Student: What is the target, and where does the binder sit on it?

Tutor: It is a Nif11 domain-containing protein from Bacillota, possibly just one domain of it. The site is mostly helical, with some loop residues, and mixes hydrophobic, polar and charged side chains. Every structure and outcome here is a computed prediction, untested by experiment.

Student: The target sequence is: MDIKAKIDEIVNKVKSDPNFADKFKNEPIKAVEDVIGVDLPDDVINNVVETVKSKVNFDGIADKLGGLGGLFGGNN

The starting design, a 72-residue minibinder, is: HRLFSRREIEIIRELIEANRELIAEIRREAREANARDPDPELARLRDEAIAEIVANYRRLNRQLEELLREQQ

Predicted starting complex, target first:
Amino acid sequence: MDIKAKIDEIVNKVKSDPNFADKFKNEPIKAVEDVIGVDLPDDVINNVVETVKSKVNFDGIADKLGGLGGLFGGNN
Amino acid sequence: HRLFSRREIEIIRELIEANRELIAEIRREAREANARDPDPELARLRDEAIAEIVANYRRLNRQLEELLREQQ
């Protein structure tokens, strides 16, 4: 399995699909499991959740460049 | 407590490498942003923000590496 490709898919869905973004916010383990498609220990799934959150946060900073507080994923 | 399958161990190792690639991406993006906007105060603040995010990815990788060590 290409876990990097799965992470990229989840990040893109969080950014572009409002229904998936709501699911990731409310049920992050299930949202990640749905994309990965295999049963993994919750500790590993939670690590992927945090990786996705960090990537979304970084992409938000890169897009906005201006405000420090808001761009640090102040809503993160 | 729990032993991971060979498949699960492979996936954990792939995730460790994925996080390393994400760190490299973040550092490249920070260099490009600093080049586009040469304001030194903004560059310093961006570098501090990136350092925090990189530190978080490194922490996540330490967690995964600990899971693998527990399989010994």
């Amino acid at each position: 399995m290409d876990i990097k490709a799965k992470i990229d898919e989840i990040v893109n869905k969080v950014k572009s699909d409002p229904n998936f973004a709501d699911k990731f916010k409310n049920e992050p383990i299930k949202a990640v499991e749905d994309v990965i498609g295999v049963d993994l220990p919750d500790d590993v799934i939670n690590n992927v959740v945090e990786t996705v959150k960090s990537k979304v946060n970084f992409d938000g900073i890169a897009d906005k460049l201006g405000g420090l507080g808001g761009l640090f994923g102040g809503n993160n | 407590h729990r032993l991971f399958s060979r498949r699960e161990i492979e996936i954990i190792r792939e995730l460790i490498e994925a996080n390393r690639e994400l760190i490299a991406e973040i550092r490249r993006e920070a260099r490009e942003a600093n080049a586009r906007d040469p304001d030194p105060e903004l560059a310093r603040l961006r570098d501090e923000a990136i350092a925090e995010i990189v530190a978080n990815y490194r922490r996540l990788n330490r967690q995964l590496e600990e899971l693998l060590r527990e399989q010994q």

How does binding shift, if at all, with I50A?

Tutor: It is predicted to shift upward. Position 50, on the binder's second helix, rests against target F58 as either isoleucine or alanine. Elsewhere, binder E25 gains a salt bridge to target K4, though it also nears target D8, and binder I26 reaches target K55. The smaller side chain may let the helices settle differently. This candidate becomes the current lead.

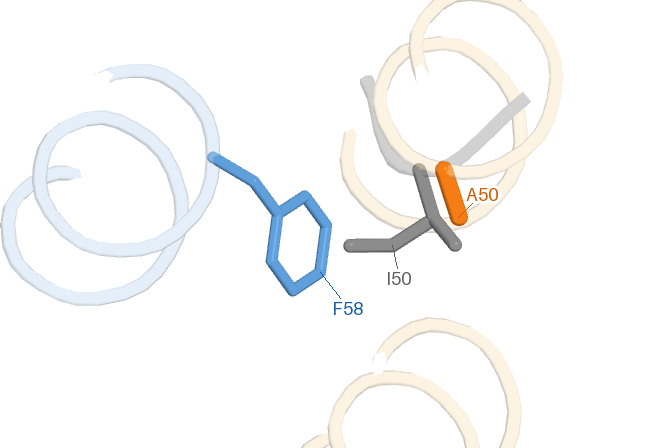
I50A beside target F58, with the old side chain in gray, the new one in orange and the target's residues in blue. Dashes in these pictures mark polar contacts in a single prediction; only those that persist from model to model count as bonds in the text.

Student: What would you expect L64E to do to binding strength?

Tutor: Probably weaken it greatly. Binder L64, on the second helix, lies against target N47. Glutamate keeps that contact and adds a hydrogen bond, but binder L15 loses N47 and binder R2 loses its salt bridge to target D43. One hydrogen bond may not repay the cost of bringing a negative charge into this patch.

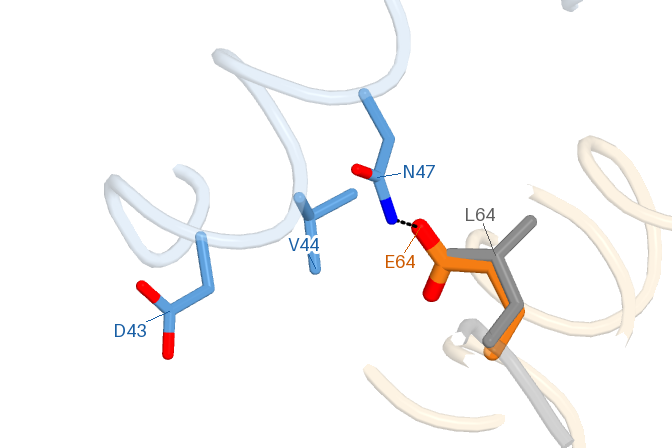
L64E with target D43, V44 and N47.

Student: What does A18Q do to affinity?

Tutor: It reduces the predicted affinity. Both side chains touch target K4 from the binder's first helix, but with glutamine, neighbouring N19 loses its hydrogen bond to target T51 and binder E21 leaves K4. The extra bulk seems to disturb the local fit, despite new contacts elsewhere.

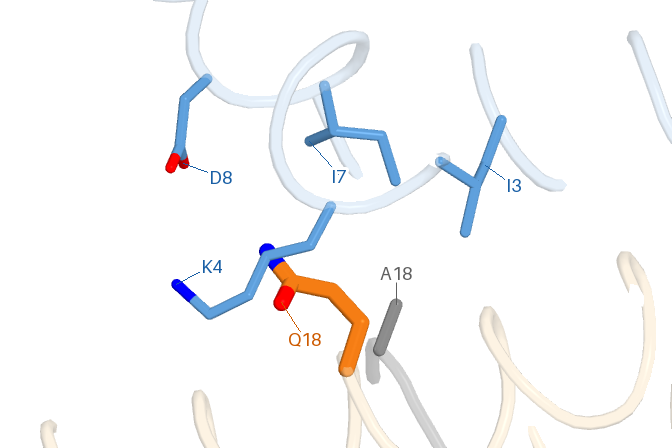
A18Q with target I3, K4, I7 and D8.

Student: Is binding increased, decreased or unchanged with E8F+L60R?

Tutor: Sharply decreased, in the prediction. On the binder's first helix, E8 touches target P41, and phenylalanine extends that to D39 and L40 in the same loop. On the second, arginine at 60 keeps the backbone hydrogen bond to target N47 but leans on N47 instead of target E50. Binder E21 also replaces E25 in pairing with target K4. Neither swap can be blamed alone.

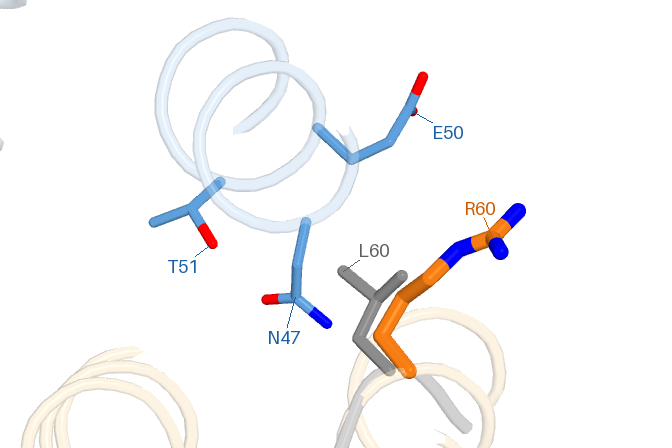
L60R with target N47, E50 and T51.

Student: Should L45E be avoided?

Tutor: Yes, predicted binding drops. Binder L45, on the second helix, nestles against target L65, which glutamate only grazes. Losing that hydrophobic pairing is the likely cost, although the salt bridge from binder R2 to target D43 also goes.

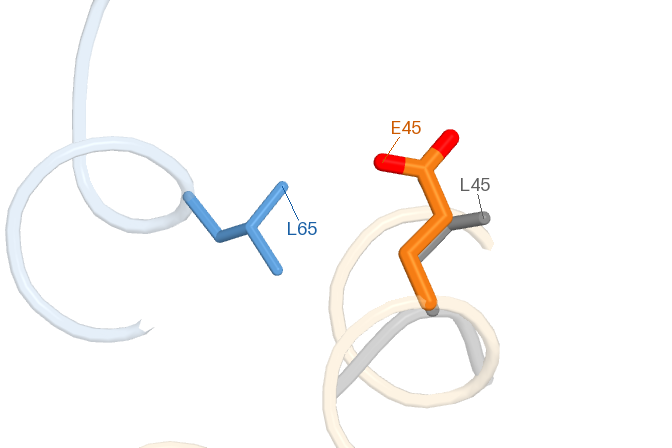
L45E with target L65.

Student: Which way, if any, does binding move with E29I?

Tutor: It is predicted to move downward. Binder E29, on the first helix, forms a salt bridge with target K55 while lying near target D59. Isoleucine trades this for contact with target F58 and F72. The binder also shifts position, and its L22 and E25 lose target K4. That rearrangement may matter as much as the missing charge.

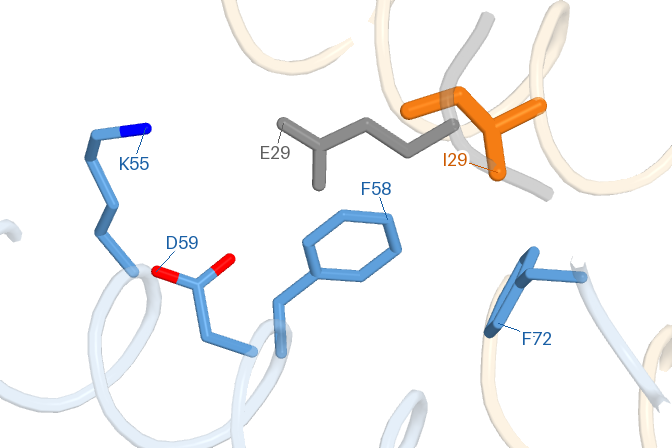
E29I with target K55, F58, D59 and F72.

Student: What do you expect from I26D?

Tutor: It is expected to strengthen binding. Binder I26, on the first helix, rests on target K55 and F58. Aspartate still touches F58 and makes a salt bridge with K55. That pairing apparently outweighs both the nearby negative charge of target D59 and the hydrogen bonds that binder Y57 loses to the target backbone. The current lead is now I50A+I26D.

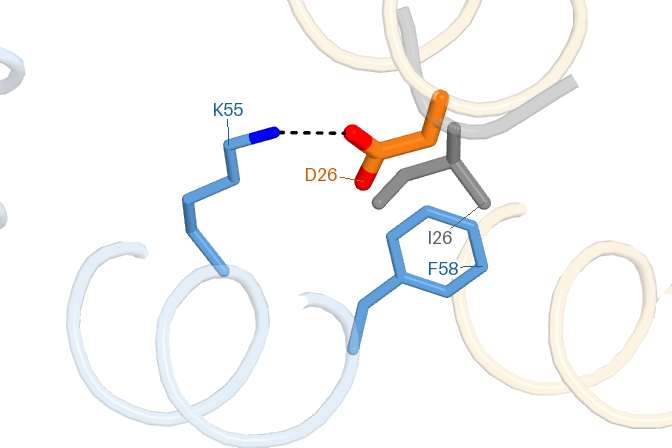
I26D with target K55 and F58.

Student: How does E8Q affect affinity?

Tutor: It leaves predicted affinity about the same. Glutamine gives up target P41, touches target L40 and hydrogen-bonds to the backbone of target D39. This looks like an even exchange along the loop, and the swap is not kept.

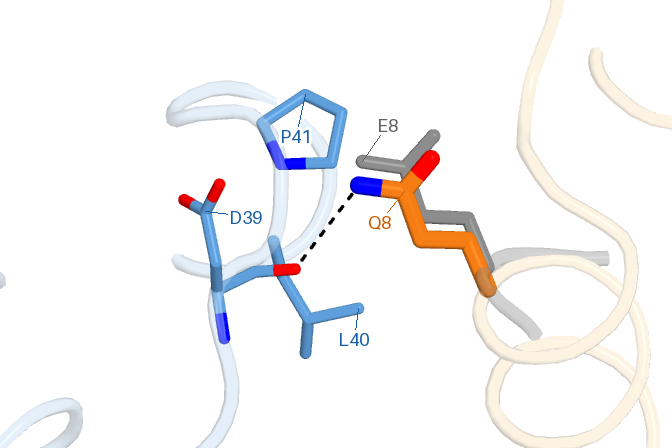
E8Q with target D39, L40 and P41.

Student: How would you classify the effect of E29Q?

Tutor: Computed binding is essentially unchanged. The salt bridge to target K55 becomes a hydrogen bond and contact with target F58 goes, but so does the like charge beside target D59. These effects may cancel, especially with binder D26 now pairing with K55. The current lead stays.

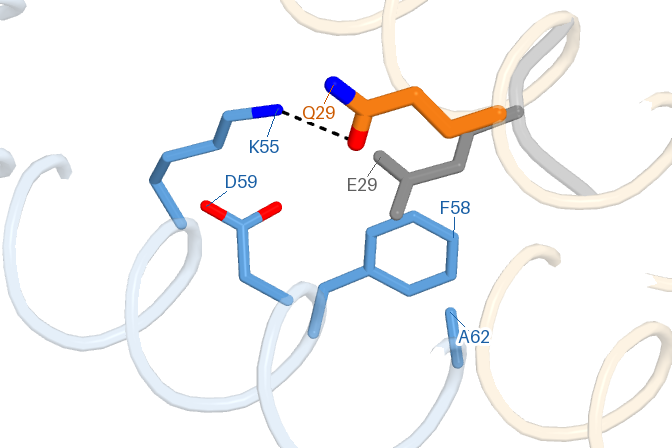
E29Q with target K55, F58, D59 and A62.

Student: Is R7P+D26K something to avoid?

Tutor: Yes, predicted binding falls steeply. Binder R7 lies against target V38, whereas proline makes no lasting contact and may distort the first helix. Lysine at 26 forfeits the salt bridge to target K55 and only skims target F58, D59 and A62. Binder L22 and E25 lose target K4 too. Either swap could hurt, and this candidate cannot separate them.

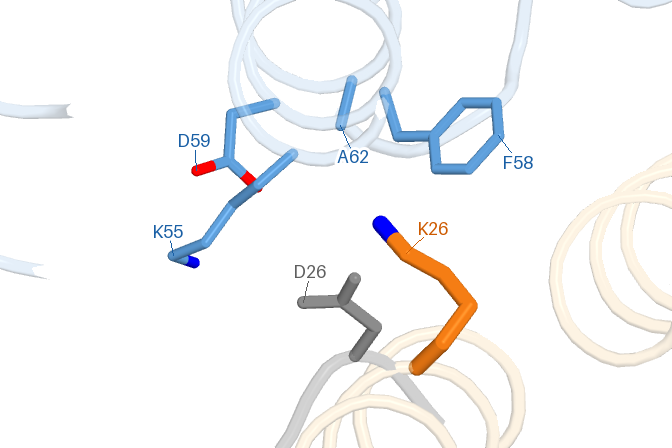
D26K with target K55, F58, D59 and A62.

Student: Does binding shift with A50I?

Tutor: It hardly shifts in the prediction. In the current lead, binder A50 only brushes target F58. Restoring isoleucine firms up that contact, while binder I53 loses target S54 and binder L60 stops resting on target N47. Alanine's earlier advantage thus seems to depend on the surrounding sequence. The current lead keeps A50.

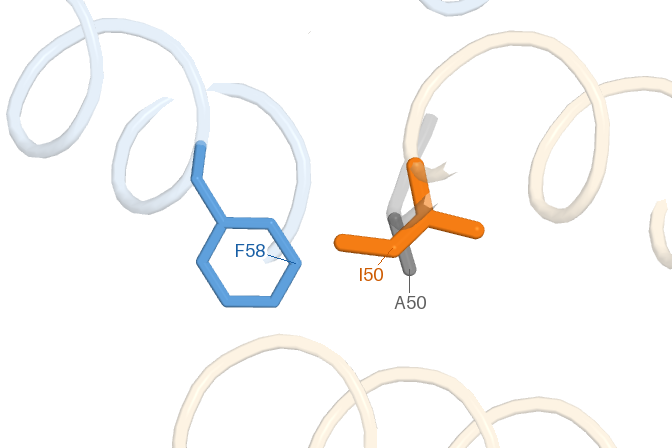
A50I with target F58.

Student: What is E14D+L67N likely to do to binding strength?

Tutor: It is predicted to weaken it. On the binder's first helix, the shorter aspartate at 14 still touches target I3. On the second, L67 has only glancing contact with target D43 and V44, and asparagine retains just D43. These small differences do not explain the result.

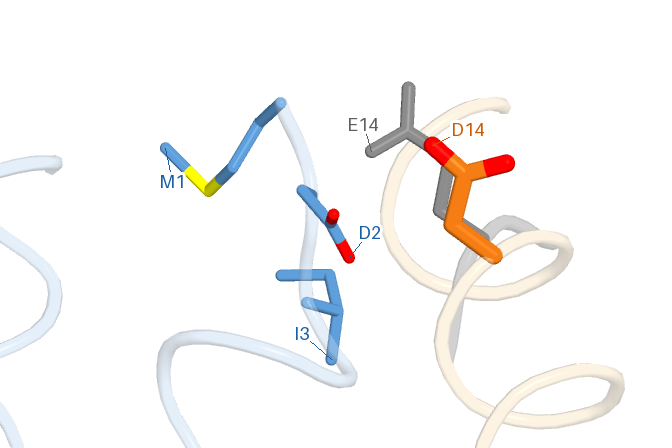
E14D with target M1, D2 and I3.

Student: What does E8L+I53A do to affinity?

Tutor: It raises the predicted affinity. Leucine at 8 keeps the contact with target P41, though binder F4 loses it. Alanine at 53, on the second helix, keeps target F58 and releases target S54, while binder Y57 regains contact with target T51 and a hydrogen bond to the backbone of target K55. Leucine may suit the nonpolar proline ring, and alanine may make room for Y57, but neither earns the credit alone. Both join the current lead.

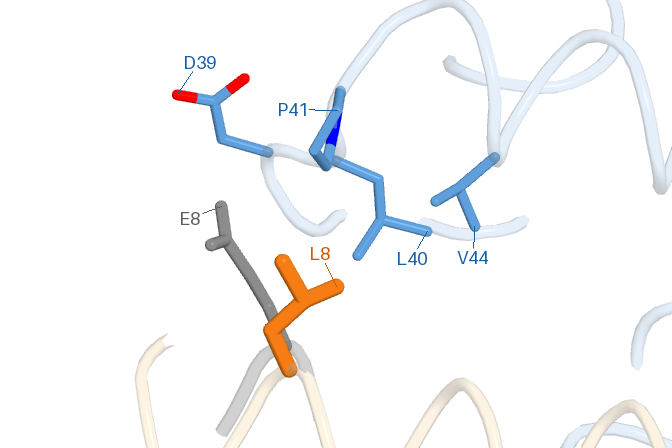
E8L with target D39, L40, P41 and V44.

Student: Does L22F leave binding increased, decreased or unchanged?

Tutor: About unchanged, as modelled. Binder L22, on the first helix, touches target K4 and K55. Phenylalanine also reaches target I7 and T51, but binder Y57 loses its hydrogen bond to the K55 backbone, perhaps offsetting the gain. Leucine stays.

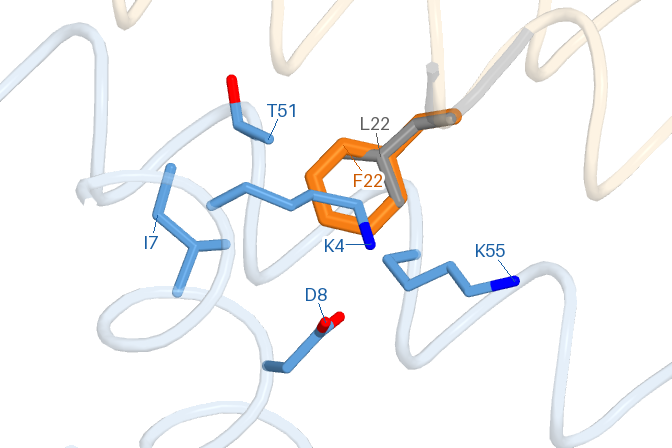
L22F with target K4, I7, D8, T51 and K55.

Student: Should a designer avoid A49L?

Tutor: Not necessarily; it is predicted to be neutral. Binder A49, on the second helix, already meets target F58 and I61. Leucine adds target A62, but binder Y57 again loses that hydrogen bond. There seems to be room for bulk without any net benefit, and the swap is not carried forward.

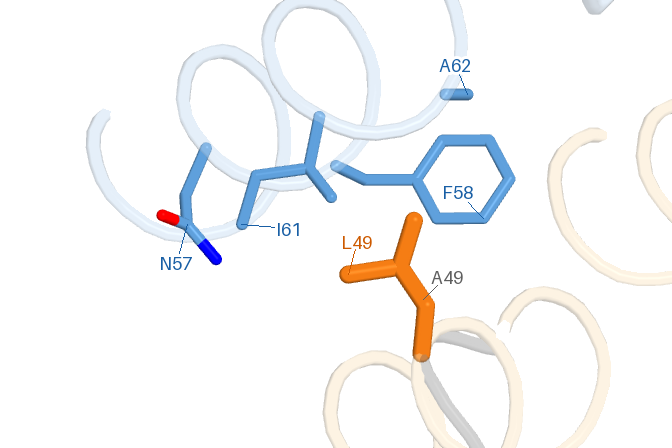
A49L with target N57, F58, I61 and A62.

Student: How does binding shift, if at all, with E29R?

Tutor: No real shift is predicted. Arginine gives up the salt bridge to target K55, forms others with target D59 and D63, and touches target F58 and A62. Binder Y57 loses its hydrogen bond to the K55 backbone. With both charges within reach, position 29 can apparently find a partner either way. The current lead keeps glutamate.

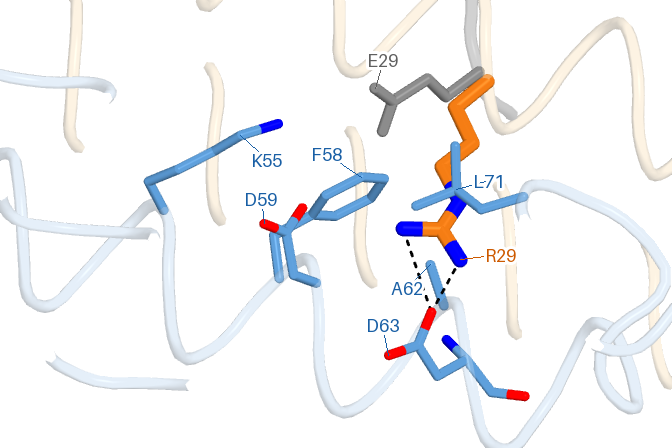
E29R with target K55, F58, D59, A62 and D63.

Student: Which candidate ranks best overall?

Tutor: The one carrying E8L+I26D+I50A+I53A, which is predicted to bind far better than the start and has a confidently modelled interface. Its sequence is: HRLFSRRLIEIIRELIEANRELIAEDRREAREANARDPDPELARLRDEAAAEAVANYRRLNRQLEELLREQQ

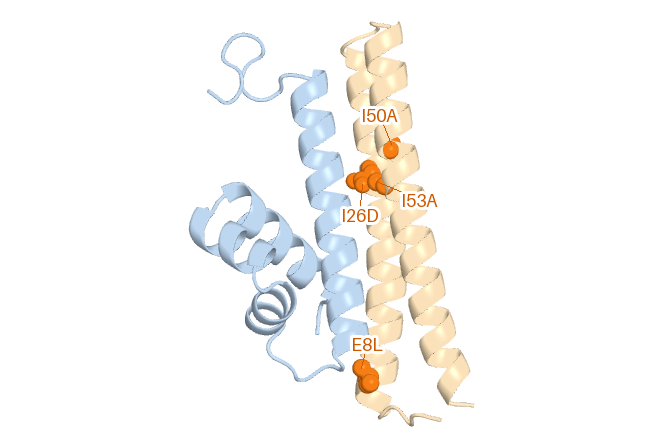
The whole final complex, with the target in pale blue, the binder in pale orange and the side chains that differ from the start as orange spheres.

Student: What does this target want from a binder?

Tutor: The predictions favor two helices that combine hydrophobic contact with well-placed polar groups. On the binder's first helix, nonpolar L8, I11, I12 and L15 cover target I3, L40, P41, V44 and V48. Binder A18 and L22 meet target K4, and binder N19 hydrogen-bonds to target T51. The binder's acidic E25, D26 and E29 gather around target K55. Aspartate at 26 has the clearest support, and with it present, position 29 also accepts glutamine or arginine.

On the second helix, the predictions favor leucines at 45, against target L65, and at 60 and 64, by target N47. Alanines suffice at 49, 50 and 53 around target F58, while binder N56 and Y57 hydrogen-bond to target S54 and the backbone of target K55, respectively.

They disfavor glutamate at binder positions 45 and 64, glutamine at 18 and, at least alongside I26, isoleucine at 29. E8F+L60R, R7P+D26K and E14D+L67N are disfavored as pairs. Larger hydrophobic side chains at 22 or 49 touch more of the target but bring no predicted gain.